Researcher: The target is a Roadblock/LC7 domain-containing protein from a Thermoplasmatales archaeon.

Target sequence: MKSMTKNYKEILRELEMEKGVEGVFIVSRDGLPVYTNIENFHVEVFSAMVATILSSAEIAIDEIKGGVPKFVVIEGKNRKIVVGGAGPDYLIAVVTSPDVEFLDLMQKIGKELGKND

Starting binder: SKVEKENKELIKELKELKKQFEKDLASDKLSDSDVASNARGINKLQRKFLSIEIEEKYKKEILDLIVENLKVLKKSAIKLFGKDSIIVIFLFPQ

Predicted complex (target, then binder):
């Protein structure tokens, strides 16, 4: 497996320390967990599910000729999950409270991960 | 044609996947691993759908099969985790 670049570590640390961010996940496009800062969690199921959700969103937006989705937002009563592609090989999922402003950091991480292609 | 063969193979794979999902859903031994594997199986075939040319005459059948698989996956997640679990509430809104 190709190793993660070191450039993302500082950005990940910053994202993980943002108020209201409860978990950060890096997942392969095949739905296998690569990294998370959360313990005692169903990480394999979560990772597989968010990958499936992203590919479903890609199909849906393709049907309306909307291009490639920038992010998929899943907003629940008390939390949200934001899922975005991170180059051709990875995706990033973040679990937050509803009011967290973190999209710039996610885009920066995705950009840094894509550079190793 | 090559495109027609690929579209028919995708349909076959989706039907086989649905059969496996329904078997897992019915099992007394449904596990986290089964649900994760099934989710990755749908993801793989959805990515294949995005990567190949889809002829209009097969498109509806393929999309219907994808939806059917997602519905069985939802039922499996509900059976294993409960309808009020974080995984079900956030990933399969009711």
């Amino acid at each position: 497996m190709k190793s993660m670049t070191k450039n993302y570590k500082e950005i990940l640390r910053e994202l993980e320390m943002e108020k209201g961010v409860e978990g950060v996940f890096i997942v392969s496009r095949d739905g296998l967990p690569v990294y998370t800062n959360i313990e005692n969690f169903h990480v394999e199921v979560f990772s597989a599910m968010v990958a499936t959700i992203l590919s479903s969103a890609e199909i849906a937006i393709d049907e309306i000729k909307g291009g490639v989705p920038k992010f998929v937002v899943i907003e629940g009563k008390n939390r949200k999950i934001v899922v975005g592609g991170a180059g051709p090989d990875y995706l990033i999922a973040v679990v937050t409270s509803p009011d967290v402003e973190f999209l710039d950091l996610m885009q920066k991480i995705g950009k840094e991960l894509g550079k190793n292609d | 044609s090559k495109v027609e063969k690929e579209n028919k193979e995708l349909i076959k794979e989706l039907k086989e996947l649905k059969k496996q999902f329904e078997k897992d859903l019915a099992s007394d031994k449904l596990s986290d691993s089964d649900v994760a594997s099934n989710a990755r199986g749908i993801n793989k075939l959805q990515r294949k759908f995005l990567s190949i040319e889809i002829e209009e005459k097969y498109k509806k059948e393929i999309l219907d099969l994808i939806v059917e698989n997602l519905k069985v996956l939802k039922k499996s997640a509900i059976k294993l985790f409960g309808k009020d679990s974080i995984i079900v509430i956030f990933l399969f809104p009711q």

How does the binder sit?

Modeller: Every structure and binding effect here is a computational prediction, with no experimental measurement behind it. The binder's helix 2 lies along the target helix spanning Glu44 to Glu63, with binder Asn43 and Gln46 making hydrogen bonds and Arg40 resting on the target's Asp30 to Leu32 loop. Helix 3 adds contacts, while helix 4 meets target Met49, Ile53 and a neighbouring strand.

Researcher: In the first trial, do lysine in place of Arg40, methionine in place of Asn43 and phenylalanine in place of Leu73 favour binding or disfavour it?

Modeller: They strongly disfavour it, by prediction. No reliable pose emerges. Methionine cannot reproduce Asn43's hydrogen bonds to target Ser55 and the Arg29 backbone, which may matter, but the mutations can't be judged separately. The starting design remains the parent sequence, the best so far.

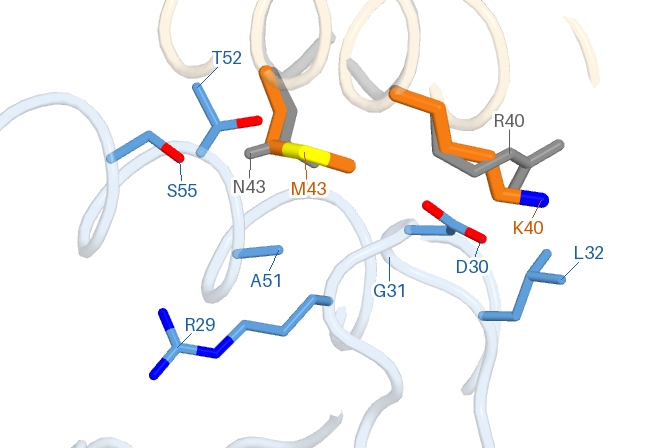
Binder Met43 and Lys40 near target Arg29, Leu32 and Ser55, with old side chains gray, new ones orange and target residues blue. Dashes in these pictures mark polar contacts in a single prediction; the description keeps to bonds found in a majority of the models.

Researcher: Is binding gained or reduced with glutamine in place of Leu50, tyrosine in place of Leu63 and glutamine in place of Ile66?

Modeller: Predicted binding is reduced, and the pose is uncertain. Leu50 packs against target Glu58 and Ile59, and the other two graze Ile59. Polar replacements may suit that hydrophobic spot poorly.

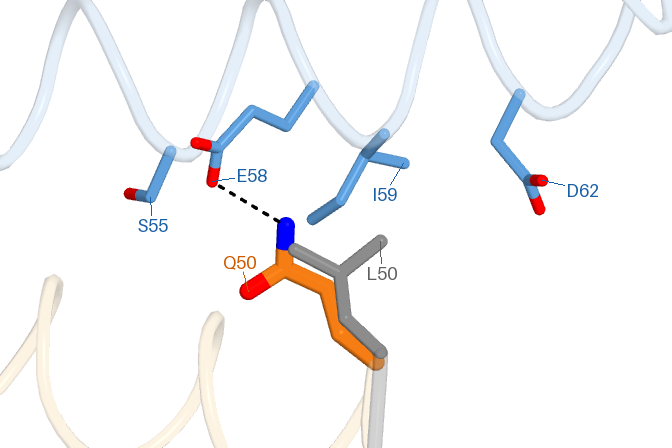
Glutamine in place of binder Leu50, near target Glu58 and Ile59.

Researcher: Do phenylalanine in place of Arg40, tyrosine in place of Phe49 and valine in place of Ile86 improve binding, or are they a liability?

Modeller: They're a predicted liability, again without a dependable pose. Phe49 touches target Ile59, while Ile86 has no steady contact. Removing Arg40's positive charge near target Asp30 and Glu44 is one possible cause.

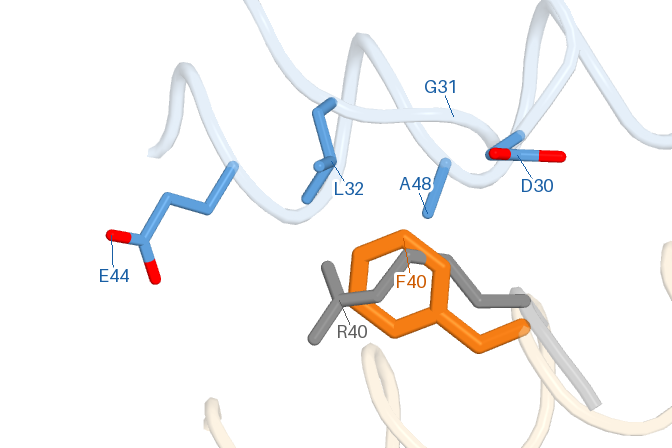
Phenylalanine in place of binder Arg40, near target Asp30, Leu32 and Glu44.

Researcher: Does tyrosine in place of Leu50, alone, make a better or a worse binder?

Modeller: A worse binder, as modelled. Tyrosine keeps target Glu58 but trades Ile59 for Asp62. Leucine's aliphatic contact with Ile59 seems worth keeping.

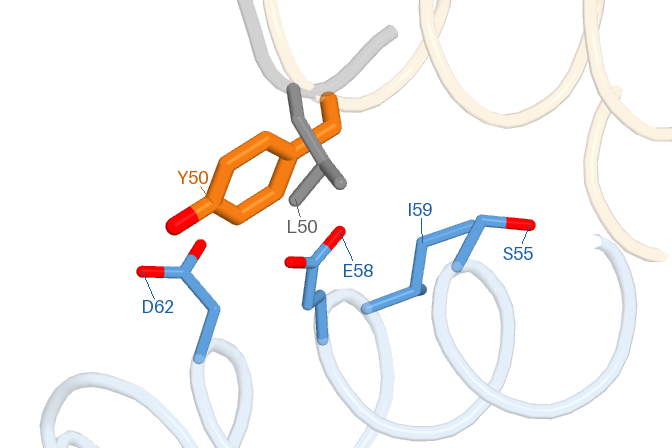
Tyrosine in place of binder Leu50, near target Glu58, Ile59 and Asp62.

Researcher: Should phenylalanine in place of Leu91 be considered a gain-of-binding variant?

Modeller: Yes, it gains predicted binding and joins the parent sequence. From helix 4, leucine reaches target Met49 and Ile53. The ring keeps both and adds Phe46, Val50 and Ile74, apparently filling a hydrophobic pocket more completely.

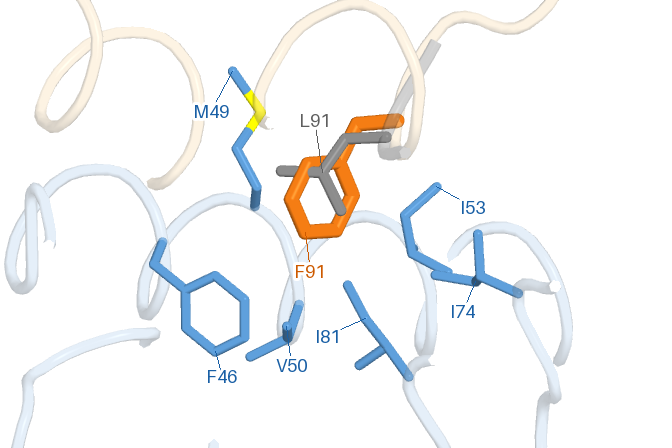
Phenylalanine in place of binder Leu91, among target Phe46, Met49, Val50, Ile53 and Ile74.

Researcher: Do methionine in place of Gln46, tyrosine in place of Phe90 and leucine in place of Phe91 make this a weaker binder?

Modeller: Yes, much weaker in the prediction. Methionine forfeits Gln46's hydrogen bonds to target Ser55, Ser56 and the Thr52 backbone. Tyr90 loses target Ile74 and Ile81, and Leu91 loses Val50 and Ile74. A new salt bridge from binder Arg47 to target Glu58 evidently doesn't compensate.

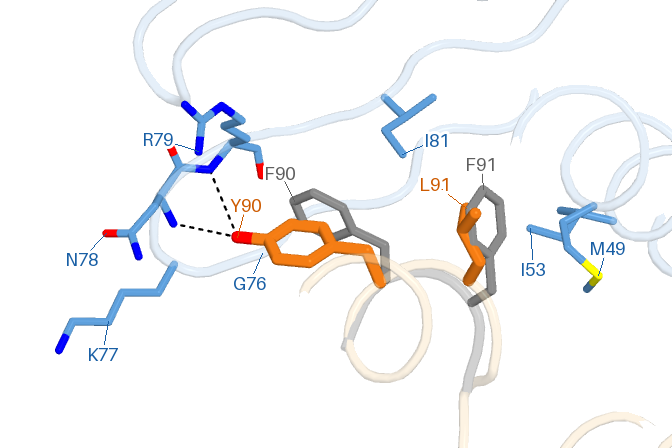
Binder Leu91 and Tyr90, near target Met49, Ile53, Arg79 and Ile81.

Researcher: Does valine in place of Phe90 favour binding or disfavour it?

Modeller: It's predicted to disfavour it. Valine retains target Ile74 and Ile81 but loses the loop residues Gly76 and Arg79. It is probably too short to span both strand and loop.

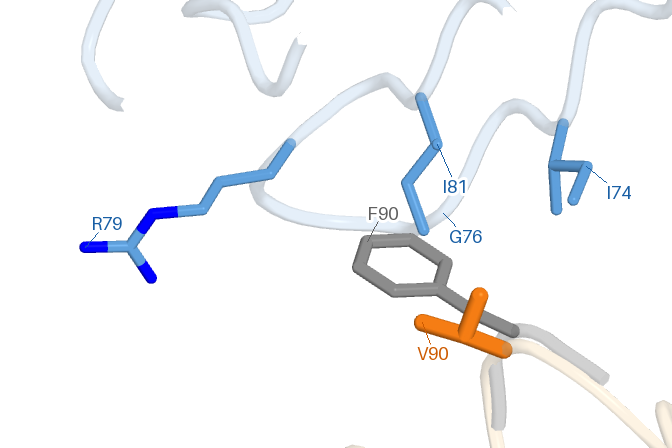
Valine in place of binder Phe90, near target Ile74, Gly76, Arg79 and Ile81.

Researcher: Is binding gained or reduced with glycine in place of Asp32, histidine in place of Arg47 and leucine in place of Phe91?

Modeller: Greatly reduced, as computed. Glycine loses the hydrogen bond to target His42, leucine retreats to target Met49 and Ile53, and helix 2 loses contacts with target Thr52. His47 still touches target Arg29. Reverting position 91 probably explains part of the drop.

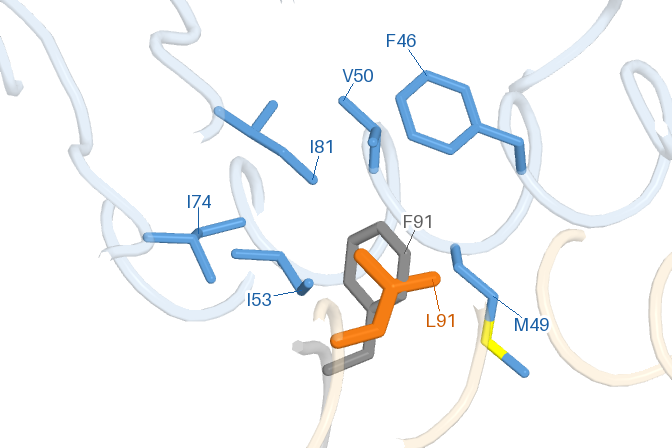
Leucine in place of binder Phe91, near target Phe46, Met49 and Ile53.

Researcher: Do arginine in place of Ala36, glycine in place of Arg47 and threonine in place of Phe91 improve binding, or are they a liability?

Modeller: A serious predicted liability, with no trustworthy pose. Arginine might crowd target Glu44 and Val45, where Ala36 sits. Glycine could loosen helix 2, and small, polar threonine would probably underfill the pocket.

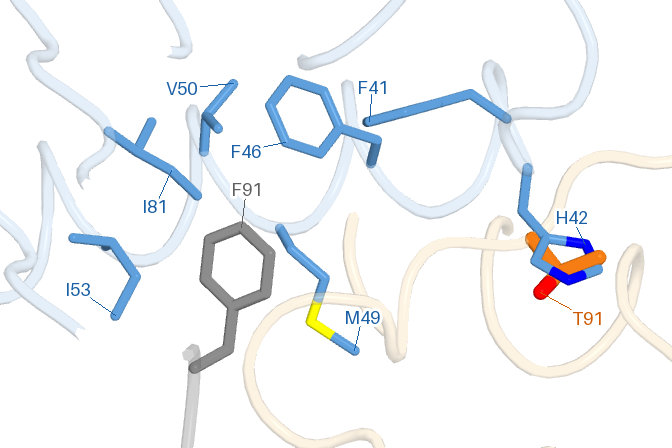
Threonine in place of binder Phe91, laid onto the parent's pose near target Phe46, Met49 and Ile53.

Researcher: Does alanine in place of Val3 make a better or a worse binder?

Modeller: Neither; predicted binding stays comparable. This helix 1 position has no steady target contact with either side chain. The parent sequence keeps valine.

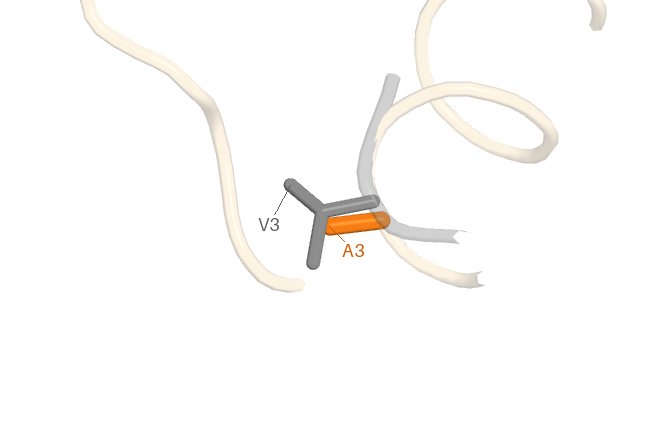
Alanine in place of binder Val3, with no target residue close enough to draw.

Researcher: Should tyrosine in place of Ile86 be considered a gain-of-binding variant?

Modeller: No, it's neutral in the model and isn't adopted here. Isoleucine brushes target Arg79, and tyrosine merely brushes His42 and Phe46 instead.

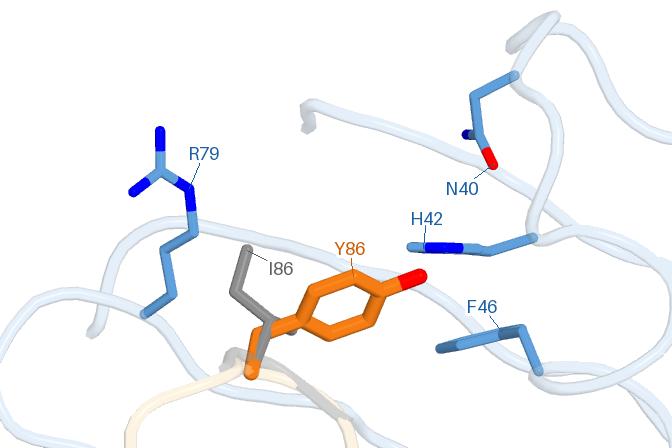
Tyrosine in place of binder Ile86, near target His42, Phe46 and Arg79.

Researcher: Do phenylalanine in place of Leu70, proline in place of Lys83 and tyrosine in place of Ile86 make this a weaker binder?

Modeller: No, a stronger one by prediction, and all three enter the parent sequence. Phe70 in helix 3 packs against target Thr52, which leucine only grazed. Tyr86 now rests on target Phe41, and binder Phe91 gains target Ile81. Pro83 makes no steady contact but might stiffen the loop before helix 4. Tyr86 alone was neutral, so the gain seems to need at least one of its companions.

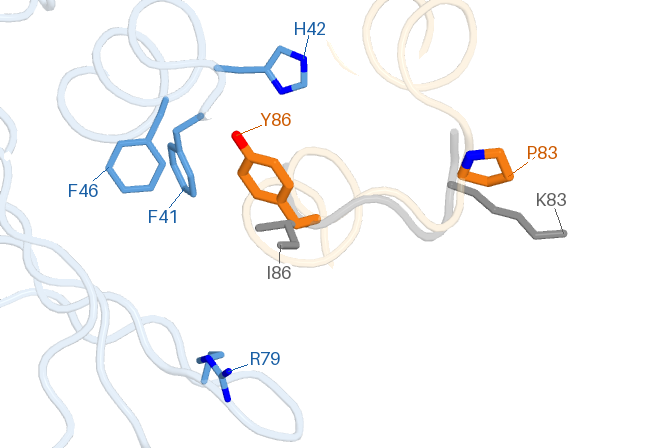
Binder Tyr86 and Pro83, shown with target Phe41, His42 and Phe46.

Researcher: Do valine in place of Ala36, alanine in place of Arg40 and leucine in place of Ile66 favour binding or disfavour it?

Modeller: They're expected to disfavour it strongly. Ala40 loses arginine's salt bridge to target Glu44 and its packing on the Asp30 to Leu32 loop and Ala48. The other positions keep their contacts, so Arg40's removal is the likeliest cause, though it isn't isolated.

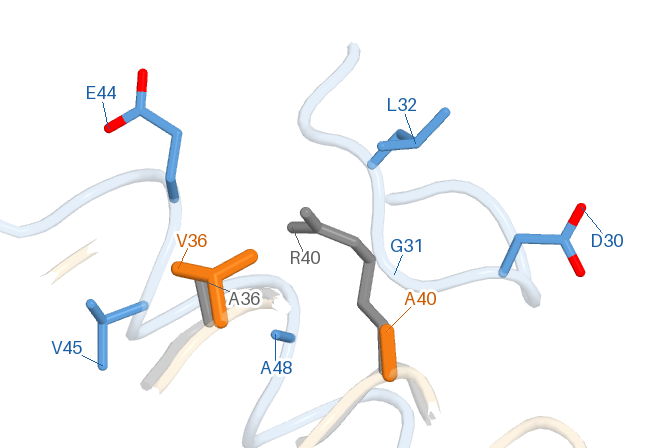
Binder Ala40 and Val36, near target Asp30, Leu32, Glu44 and Val45.

Researcher: Is binding gained or reduced with asparagine in place of Asp32, leucine in place of Phe49 and alanine in place of Phe92?

Modeller: Sharply reduced, the model says. Asn32 gains a hydrogen bond to target His42 and Leu49 keeps target Ile59, but Ala92 loses target Met49. Binder Phe90 shifts towards Met49 and Val50, while Phe91 loses target Phe46 and Val50. Phe92 may help hold those rings in position.

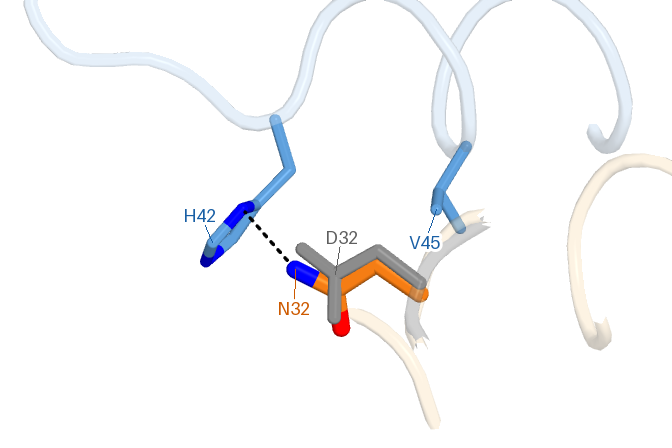
Asparagine in place of binder Asp32, near target His42 and Val45.

Researcher: Do lysine in place of Ser33, leucine in place of Phe70 and leucine in place of Phe91 improve binding, or are they a liability?

Modeller: A large liability, as predicted. Lys33 loses serine's faint contact with target Glu44, Leu70 only skims target Thr52 and Ser56, and Leu91 keeps just Met49 and Ile53. That fits the earlier preference for phenylalanine at 91.

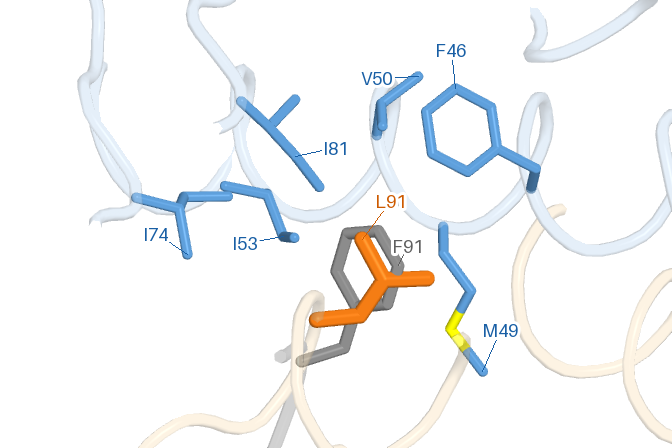
Leucine in place of binder Phe91, near target Met49, Ile53 and Ile81.

Researcher: Do glutamate in place of Arg47, tyrosine in place of Phe49 and tryptophan in place of Phe91 make a better or a worse binder?

Modeller: A far worse binder, computationally. Glu47 leaves target Arg29 and sits near Glu58, where like charges may repel. Tyr49 and Trp91 keep their predecessors' partners, although that doesn't establish that they fit as well.

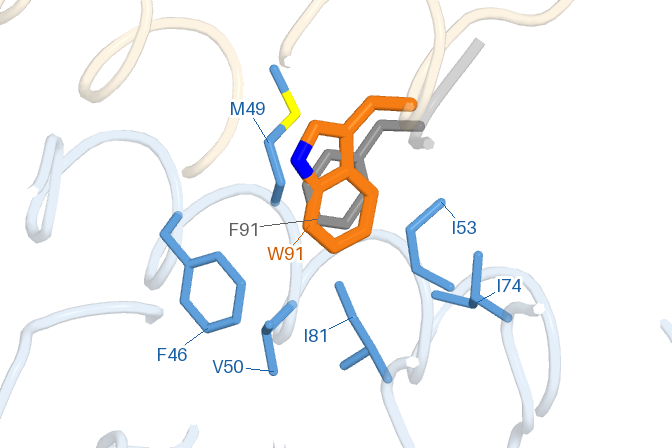
Tryptophan in place of binder Phe91, among target Phe46, Met49, Ile53 and Ile74.

Researcher: Should isoleucine in place of Phe21, alanine in place of Val67 and glutamine in place of Ile89 be considered a gain-of-binding variant?

Modeller: Yes, it gains predicted binding, and all three are kept. None touches the target steadily before or after, and binder Leu73 loses target Met49, so the contacts don't explain the gain.

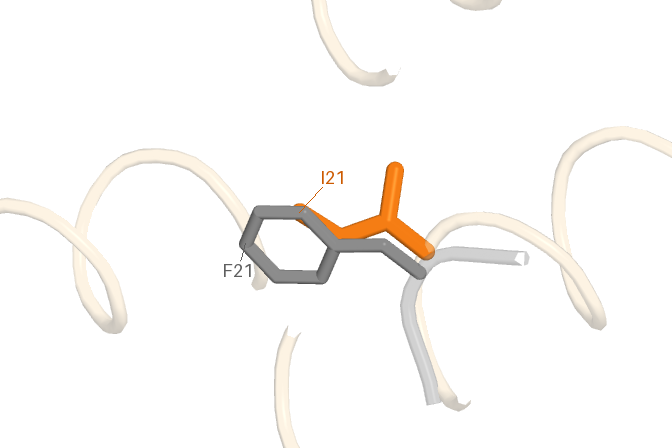
Isoleucine in place of binder Phe21, with no target residue close enough to draw.

Researcher: Which design is best overall?

Modeller: That last one, carrying Ile21, Ala67, Phe70, Pro83, Tyr86, Gln89 and Phe91. Its modelled interface is confident, and its predicted binding is far better than the starting design's.

Final binder: SKVEKENKELIKELKELKKQIEKDLASDKLSDSDVASNARGINKLQRKFLSIEIEEKYKKEILDLIAENFKVLKKSAIKLFGPDSYIVQFFFPQ

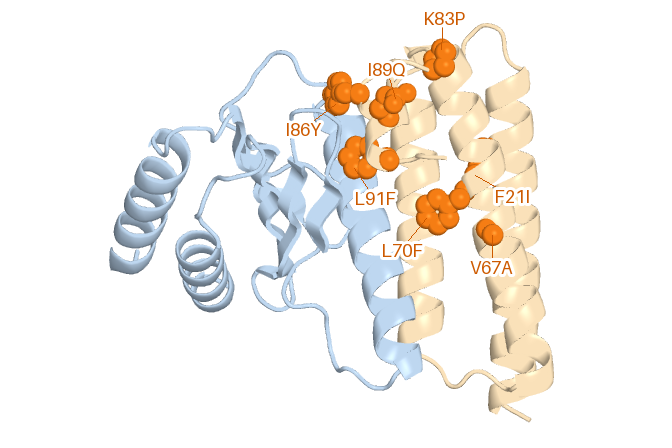
The final complex, with the target pale blue, the binder pale orange and side chains that differ from the start as orange spheres.

Researcher: What does this target want from a binder?

Modeller: The predictions favour a hydrophobic anchor beside a hydrogen-bonded helix. Single mutations give the clearest evidence, supporting binder Phe91 in the pocket around target Phe46, Met49 and Ile53, Phe90 across target Ile74 to Ile81, and Leu50 against target Ile59.

Combined mutations suggest, less certainly, keeping polar Asn43 and Gln46 by target Ser55, positive Arg40 by target Glu44, and a small residue at binder position 36. They also favour aromatic Phe92, Phe70 and Tyr86 against target Met49, Thr52 and Phe41 respectively.

The predictions argue against shrinking the rings at binder positions 90 to 92, putting tyrosine at 50, removing helix 2's hydrogen-bonding side chains, or placing negative charge near target Glu58.